The target is the bacterial hydrogenase maturation nickel metallochaperone HypA.

Target sequence: MHESGLIQALIDTAEAEAATRRAQLVGIELRLGVLAGGSPAHLREHFEHECARRGLAGVELDIRAEPDYPGGIEITGLSLRPLAKSAP

Starting nanobody, numbered sequentially rather than by an antibody scheme: QVQLQESGGGLEQPGGSLRLSCATSGVTGEIDATGWYRQAPGKQRELVATFKSDGGTKYADFVEGRFTISRDNAKNTVYLQMNGLRPEDTAVYYCHALRIGRGTGLLYHYWGQGTQVTVSS

Predicted starting complex, target first:
């Protein structure tokens, strides 16, 4: 399946959101609905490859296959570790 | 920016007590739940207790009434009072804050750095 850029777009979105919240990205939750292509194992392989390519370490992927959900693949949550900086 | 500051971990004897504190700052009124998770070596991180913004609380079954979560609204601080400590409570305890995105339902899970609790046998 040519989901070219889907994993990249998901990671781009997650990293941008973590940056907006001044936090380190440490996890992504994905929902896979009935319209999703591929398997959780296949998606995880692509995710791990892209993280390695970007030098992203320590980002956990939680994939929830929801066959009754009528959509495709979407981010449902992010795990963040706030950056420990002074707040004046 | 959400900030989480944990304190209160340490060494205790079985049957002893500890109080963990988690101060939150940076985003007033947007935190939907604050609570505690724990992780022992080689184990998955697991829920201990959570305090919801509506005042509701939830405890893991293993707590068995020994721990109490509470909130001091004036200090934006959530406490976990741990009584009757057992060796199996030994773990790193993480403060957790949940924010639910308005309109999107997107979940933002904020994690602290963790504080070690050790209960010697």
């Amino acid at each position: 399946m040519h989901e070219s850029g889907l994993i990249q777009a998901l990671i781009d979105t997650a990293e941008a959101e973590a940056a907006t919240r001044r936090a380190q990205l440490v996890g992504i939750e994905l929902r896979l609905g009935v319209l999703a292509g591929g398997s959780p194992a296949h998606l995880r392989e692509h995710f791990e490859h892209e993280c390695a390519r970007r030098g992203l370490a320590g980002v956990e992927l939680d994939i929830r296959a929801e066959p009754d959900y009528p959509g495709g693949i979407e981010i449902t949550g992010l795990s963040l570790r706030p950056l420990a900086k002074s707040a004046p | 920016q959400v900030q989480l500051q944990e304190s209160g971990g340490g060494l205790e004897q079985p049957g002893g007590s500890l109080r963990l504190s988690c101060a939150t700052s940076g985003v007033t009124g947007e935190i939907d739940a604050t609570g505690w998770y724990r992780q022992a070596p080689g184990k998955q991180r697991e829920l201990v207790a959570t305090f919801k913004s509506d005042g509701g609380t939830k405890y893991a079954d293993f707590v068995e009434g020994r721990f109490t979560i509470s909130r001091d609204n004036a200090k934006n601080t959530v406490y976990l009072q741990m009584n009757g400590l057992r060796p199996e409570d030994t773990a790193v305890y993480y403060c957790h804050a949940l924010r639910i995105g308005r309109g999107t339902g997107l979940l933002y899970h904020y994690w602290g750095q963790g504080t070690q609790v050790t209960v010697s046998s």

All structures and binding changes here are computer predictions, not laboratory measurements.

In the starting design, our first template, L107 of CDR3 forms backbone hydrogen bonds with the target's T76 and L78. Does L107->S make it a better binder?

No, it is predicted to be a worse one, and the model cannot place the mutant reliably. Serine has the same backbone groups, so leucine's larger side chain may help hold this stretch against the target's strand.

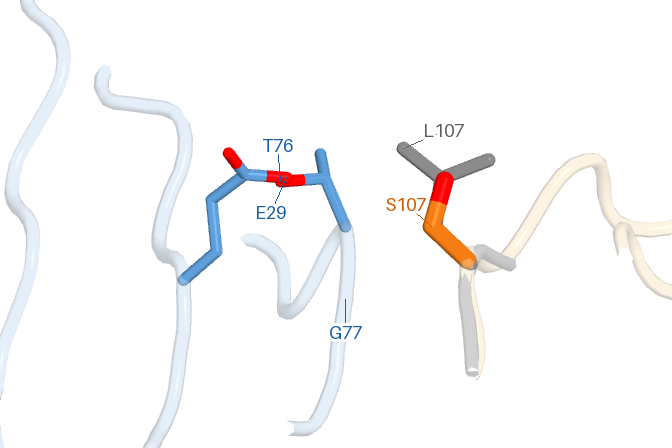
L107->S near target E29, T76 and G77, with the old side chain gray, the new one orange and target residues blue. These views use one predicted model apiece and draw its polar contacts as dashes; the text follows the consensus of the predictions, so the two can differ.

Besides L107's backbone bonds, the template has Y108 hydrogen-bonding to target E17 and R21 while leaning on R21, and Y110 resting on target L80 and P82. Is binding gained or reduced with L107->T/Y108->L/Y110->E?

Greatly reduced, in the prediction, with no dependable binding arrangement. Removing both aromatic rings and putting a charge beside a nonpolar patch could each be costly, but their effects cannot be separated.

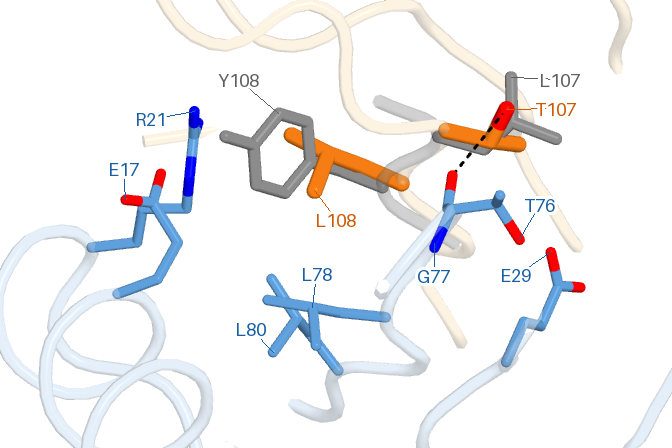
L107->T and Y108->L near target E17, R21, T76 and L78.

L107->R/Y108->F replaces the leucine bonded to the target's strand and the tyrosine bonded to its helix at E17 and R21. Would dropping this mutant from the panel mean missing a better binder?

Yes, it is predicted to bind better, and it becomes the template. R107 keeps the backbone bonds and adds a salt bridge to target E29. F108 gives up tyrosine's hydrogen bonds but lies against target R21 and L78. Either charge pairing or a better nonpolar fit could account for the gain.

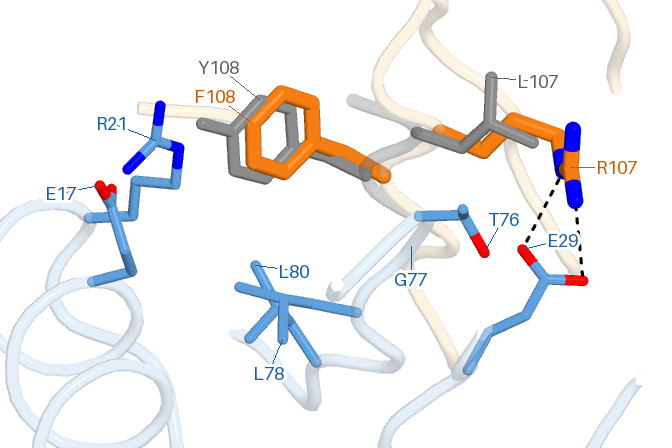
Y108->F and L107->R near target R21, E29 and L78.

Binder G29, in CDR1, has no lasting target contact, while H109 in CDR3 bonds through its backbone to target L78 and L80 and touches L78 and S79. Is it true that G29->V/H109->F would impair recognition?

True, recognition is predicted to suffer badly. V29 makes no lasting contact either. F109 retains the backbone bonds and the S79 contact, but no longer lies against L78, and the binder shifts. Phenylalanine may suit this spot less than polar histidine, or losing glycine may strain CDR1.

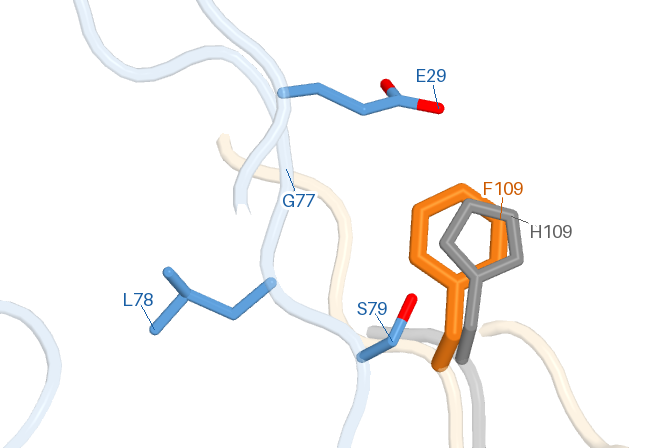
H109->F near target L78 and S79.

The template's R107 pairs with target E29 and bonds to the strand, and F108 covers target R21 and L78. What happens to binding when the binder carries R107->S/F108->H?

It probably deteriorates sharply, and no convincing complex emerges. Serine cannot form the salt bridge, and histidine is a more polar partner for L78, so both may contribute.

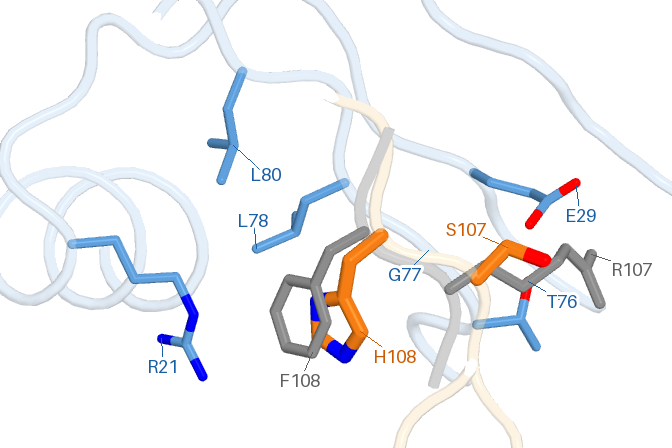
R107->S and F108->H, overlaid on the template's pose, near target R21, E29 and L78.

Y110, in CDR3, sits against target L80 and P82. Is binding impaired by Y110->P?

Yes, severely in the model, which finds no trustworthy placement. Proline removes the aromatic surface, lacks a backbone NH and restricts the chain's shape. It likely distorts the segment between H109 and W111, both of which bond to the target's backbone.

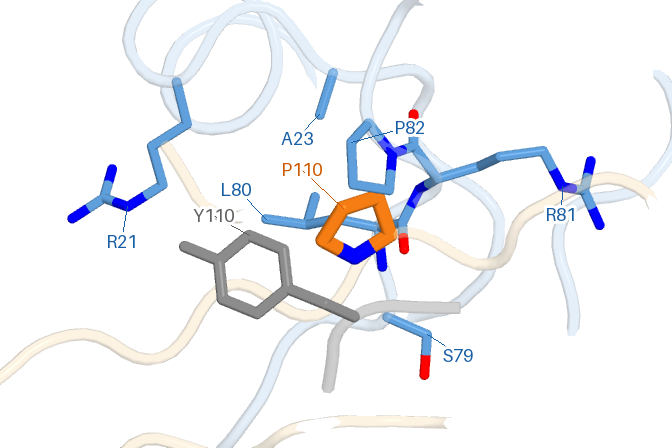
Y110->P, overlaid on the template's pose, near target L80 and P82.

L106, in CDR3, lies along target I75, T76 and G77. Does L106->I make the template a better binder?

Yes, it is predicted to, and this mutant is the new template. I106 only grazes those residues, and H109 loses its side-chain contact with target L78, so the contacts do not explain the gain. One possibility is that isoleucine, branched close to the backbone, favors the extended shape needed for strand pairing.

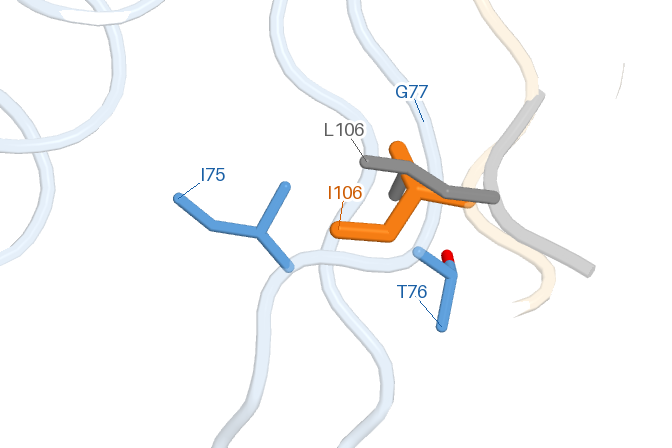
L106->I near target I75, T76 and G77.

Is binding gained or reduced with I106->F/R107->S, which replaces the light touch on target I75 to G77 and the arginine paired with target E29?

Predicted binding is much reduced. F106 reaches target T13, E17, I75 and L78, and S107 keeps the backbone bonds but has no salt bridge. Broader contact does not ensure a better result. Serine at 107 was already unfavorable alone, which makes it a suspect, though the bulky ring may share the blame.

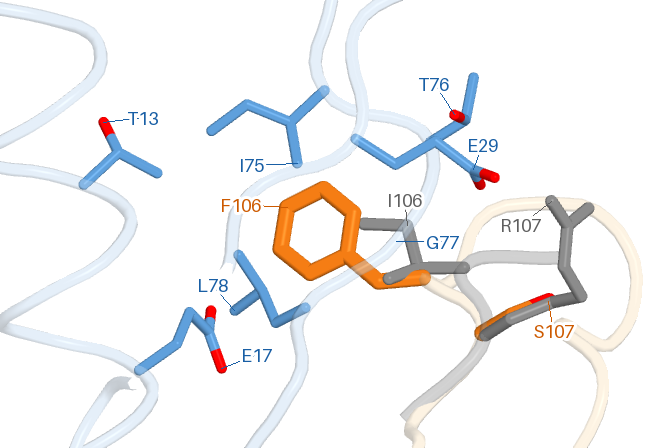
I106->F and R107->S near target T13, E17, E29, I75 and L78.

H109 now bonds to the backbone of target L78 and L80 and rests on S79. Would leaving H109->T out of the panel mean missing a better binder?

No, binding is expected to decline. T109 preserves the backbone bonds but loses the S79 contact. In the binder's framework, W111 also comes away from S79, and Q113 from target R81. Histidine's ring therefore seems to help seat the neighboring residues too.

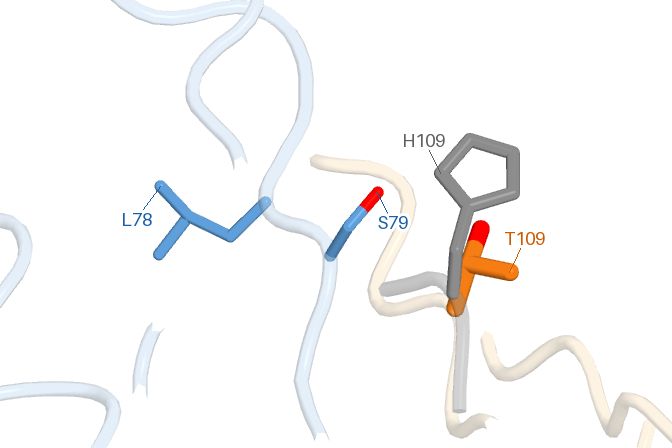
H109->T near target L78 and S79.

I106 brushes target I75 to G77, R107 pairs with E29, and H109 lies on S79, the latter two also bonding to the target's strand. Would I106->N/R107->T/H109->I impair recognition?

It would, heavily, according to a prediction that leaves the binder's position unresolved. The mutant loses a nonpolar side chain, a positive charge and a ring together, which plausibly leaves too little support for the strand pairing.

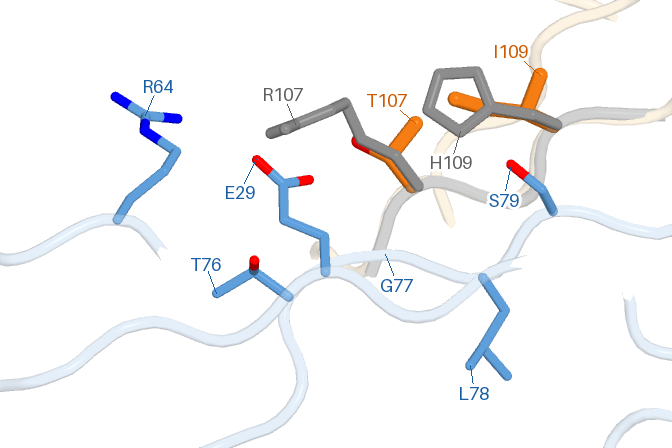
H109->I and R107->T, overlaid on the template's pose, near target E29, T76, L78 and S79.

What happens to binding with F108->K/H109->W, given that F108 covers target R21 and L78 and H109 bonds to the strand beside S79?

It probably falls steeply. The binder docks differently, with K108 just skimming target L78 and S79. W109 lies against R21 and L80, keeping its backbone bond to L78 but not to L80. Lysine may be repelled by R21, and the large tryptophan may be taking over the surface that F108 occupied.

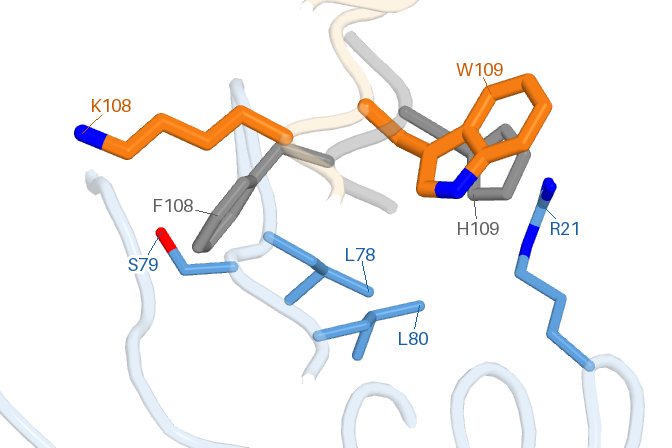
H109->W and F108->K, with the template overlaid on the mutant's pose, near target R21, L78, S79 and L80.

Is binding impaired by F108->Y/Y110->Q, which alters the ring on target R21 and L78 and the ring on target L80 and P82?

Yes, the predicted loss is large. Y108 keeps phenylalanine's contacts, but Q110 scarcely reaches L80. H109 gains a hydrogen bond to target E29, while binder R99 comes close to the similarly charged target R21. Framework contacts go too: Q1 against target R22, Q3 with L83 and W111 against S79. Losing the ring at 110 is the likelier cause, although it is not isolated.

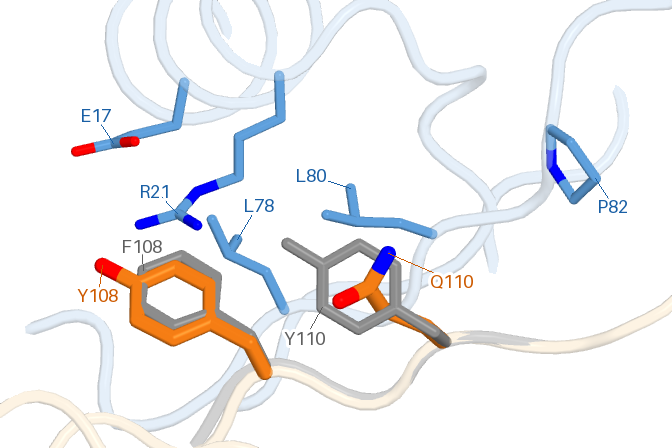
F108->Y and Y110->Q near target R21, L78, L80 and P82.

Does F108->W/Y110->M, again replacing the residues on target R21 and L78 and on L80 and P82, make a better binder?

No, a far worse one is predicted. W108 spreads across target E17, R21, L78 and L80, and H109 regains L78, while M110 touches only L80. These contacts give no clear explanation, though flexible methionine may be a poor stand-in for a flat ring.

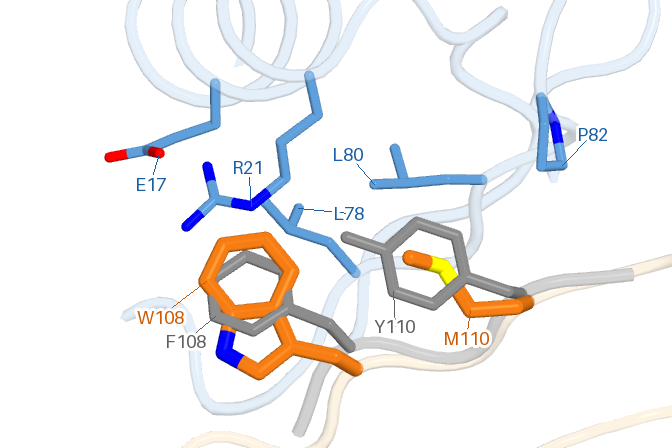
F108->W and Y110->M near target E17, R21, L78, L80 and P82.

The binder's G29 in CDR1 and G56 and K58 in CDR2 have no persistent contact with the target. Is binding gained or reduced with G29->F/G56->S/K58->E?

Gained, in the prediction, so all three substitutions enter the template. None of the new residues holds a target contact. Elsewhere, binder Q1 acquires a hydrogen bond to target R22, and Y110 loses touch with P82. The benefit may come indirectly from loop shape or overall charge, and no single substitution can be credited.

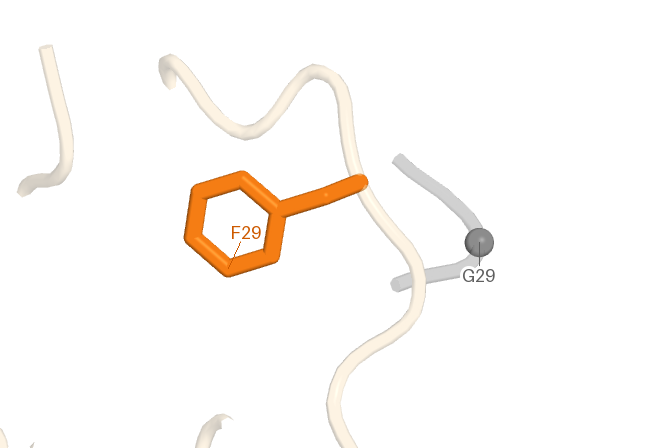
G29->F, with the earlier binder overlaid on the mutant's pose and no target residue near enough to draw.

In this template, R107 bonds to the backbone of target T76 and L78 without a steady salt bridge, F108 covers R21 and L78, and Y110 rests on L80. Would dropping R107->I/F108->T/Y110->K mean missing a better binder?

No, binding is expected to fall a long way, and the model settles on no reliable complex. Threonine offers little surface to L78, and lysine brings a charge toward nonpolar L80, so losing the rings is a plausible cause.

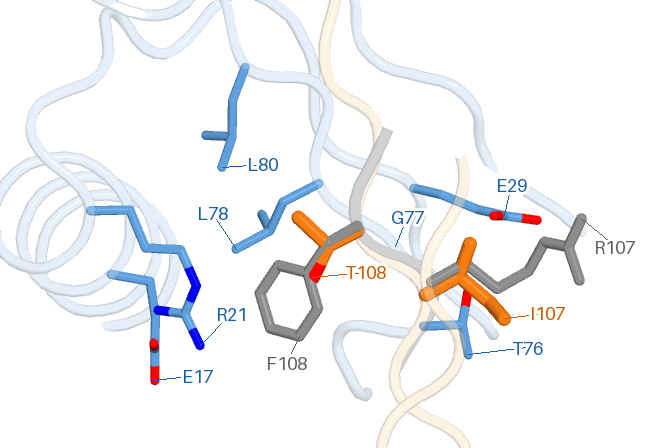
R107->I and F108->T, overlaid on the template's pose, near target R21, T76 and L78.

Is it true that R107->N/F108->N/Y110->E, replacing the same residues along target T76, R21, L78 and L80, would impair recognition?

True, the predicted impairment is severe, and the binder's placement is uncertain. These polar side chains would likely pay a price for leaving water while covering the target's leucines poorly.

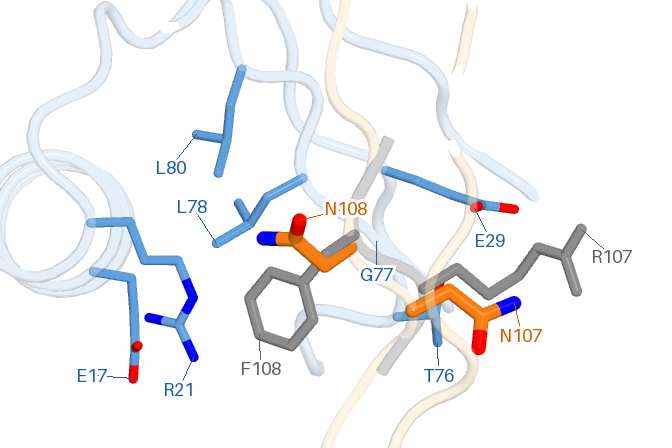
R107->N and F108->N, overlaid on the template's pose, near target R21, T76, L78 and L80.

What happens to binding when F108, on target R21 and L78, and Y110, on target L80, are changed by F108->Y/Y110->P?

It probably worsens greatly, with no credible docking. Tyrosine at 108 was compatible with the starting interface, whereas proline at 110 was damaging alone, so proline is the more likely cause.

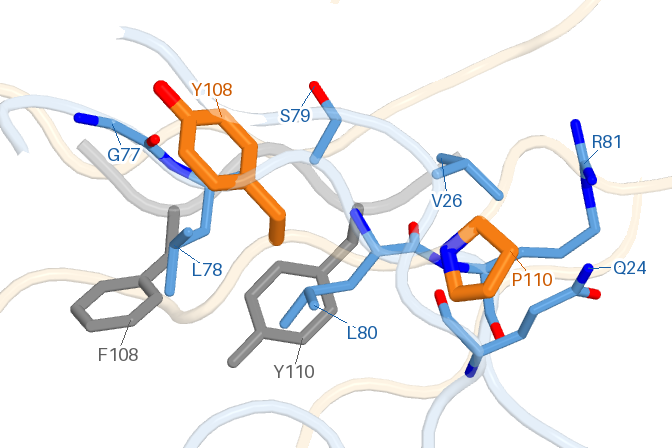
F108->Y and Y110->P, overlaid on the template's pose, near target L78, S79 and L80.

Is binding impaired by F108->I/Y110->H, which exchanges the side chains facing target R21, L78 and L80?

Yes, substantially in the prediction. The binder adopts another orientation, with I108 against target T13 and I75 and H110 against E17. A branched side chain and a smaller polar ring apparently cannot anchor CDR3 at its earlier site.

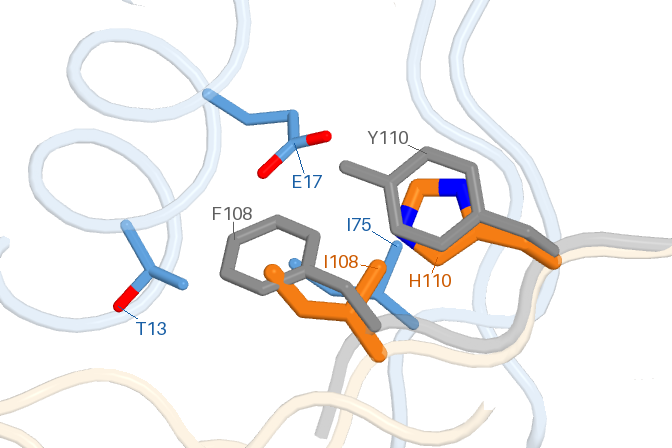
F108->I and Y110->H, with the template overlaid on the mutant's pose, near target T13, E17 and I75.

The best design overall carries G29->F/G56->S/K58->E/L106->I/L107->R/Y108->F. It is predicted to bind far better than the starting nanobody, and its interface is modelled with confidence.

Final sequence: QVQLQESGGGLEQPGGSLRLSCATSGVTFEIDATGWYRQAPGKQRELVATFKSDGSTEYADFVEGRFTISRDNAKNTVYLQMNGLRPEDTAVYYCHALRIGRGTGIRFHYWGQGTQVTVSS

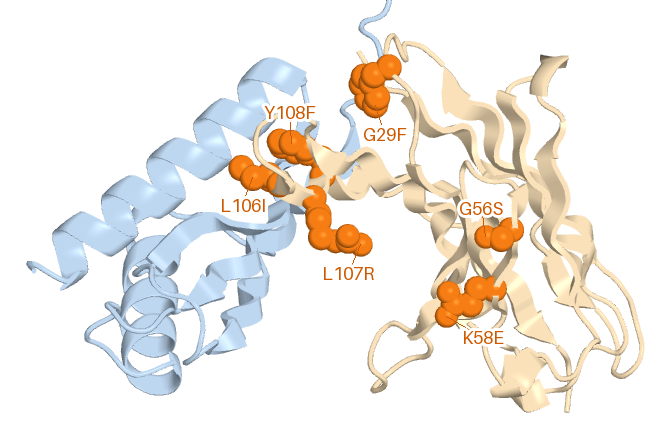
The final complex, with the target pale blue, the binder pale orange and side chains that differ from the start as orange spheres.

What does this target want from a binder? The predictions favor an extended segment paired with its strand, with binder positions 107, 109 and 111 making backbone hydrogen bonds to target T76, L78 and L80. Along that segment they favor isoleucine over leucine at 106, a long side chain such as arginine at 107 (although its salt bridge to target E29 does not persist), and histidine at 109 against target S79. They also favor phenylalanine at 108 over target R21 and L78, and tyrosine at 110 over L80. The framework completes the modelled interface, with W111 on target S79, Q1 at R22, and Q3 at L83 and K85. F29, S56 and E58 are favored as a group, without steady contacts of their own.

The clearest things to avoid are serine at 107, threonine at 109 and proline at 110, each predicted to weaken binding alone. Small, polar or charged replacements for the rings at 108 and 110 also fare poorly, as do bulkier rings at 106, 108 and 109, though all of these appear only alongside other substitutions.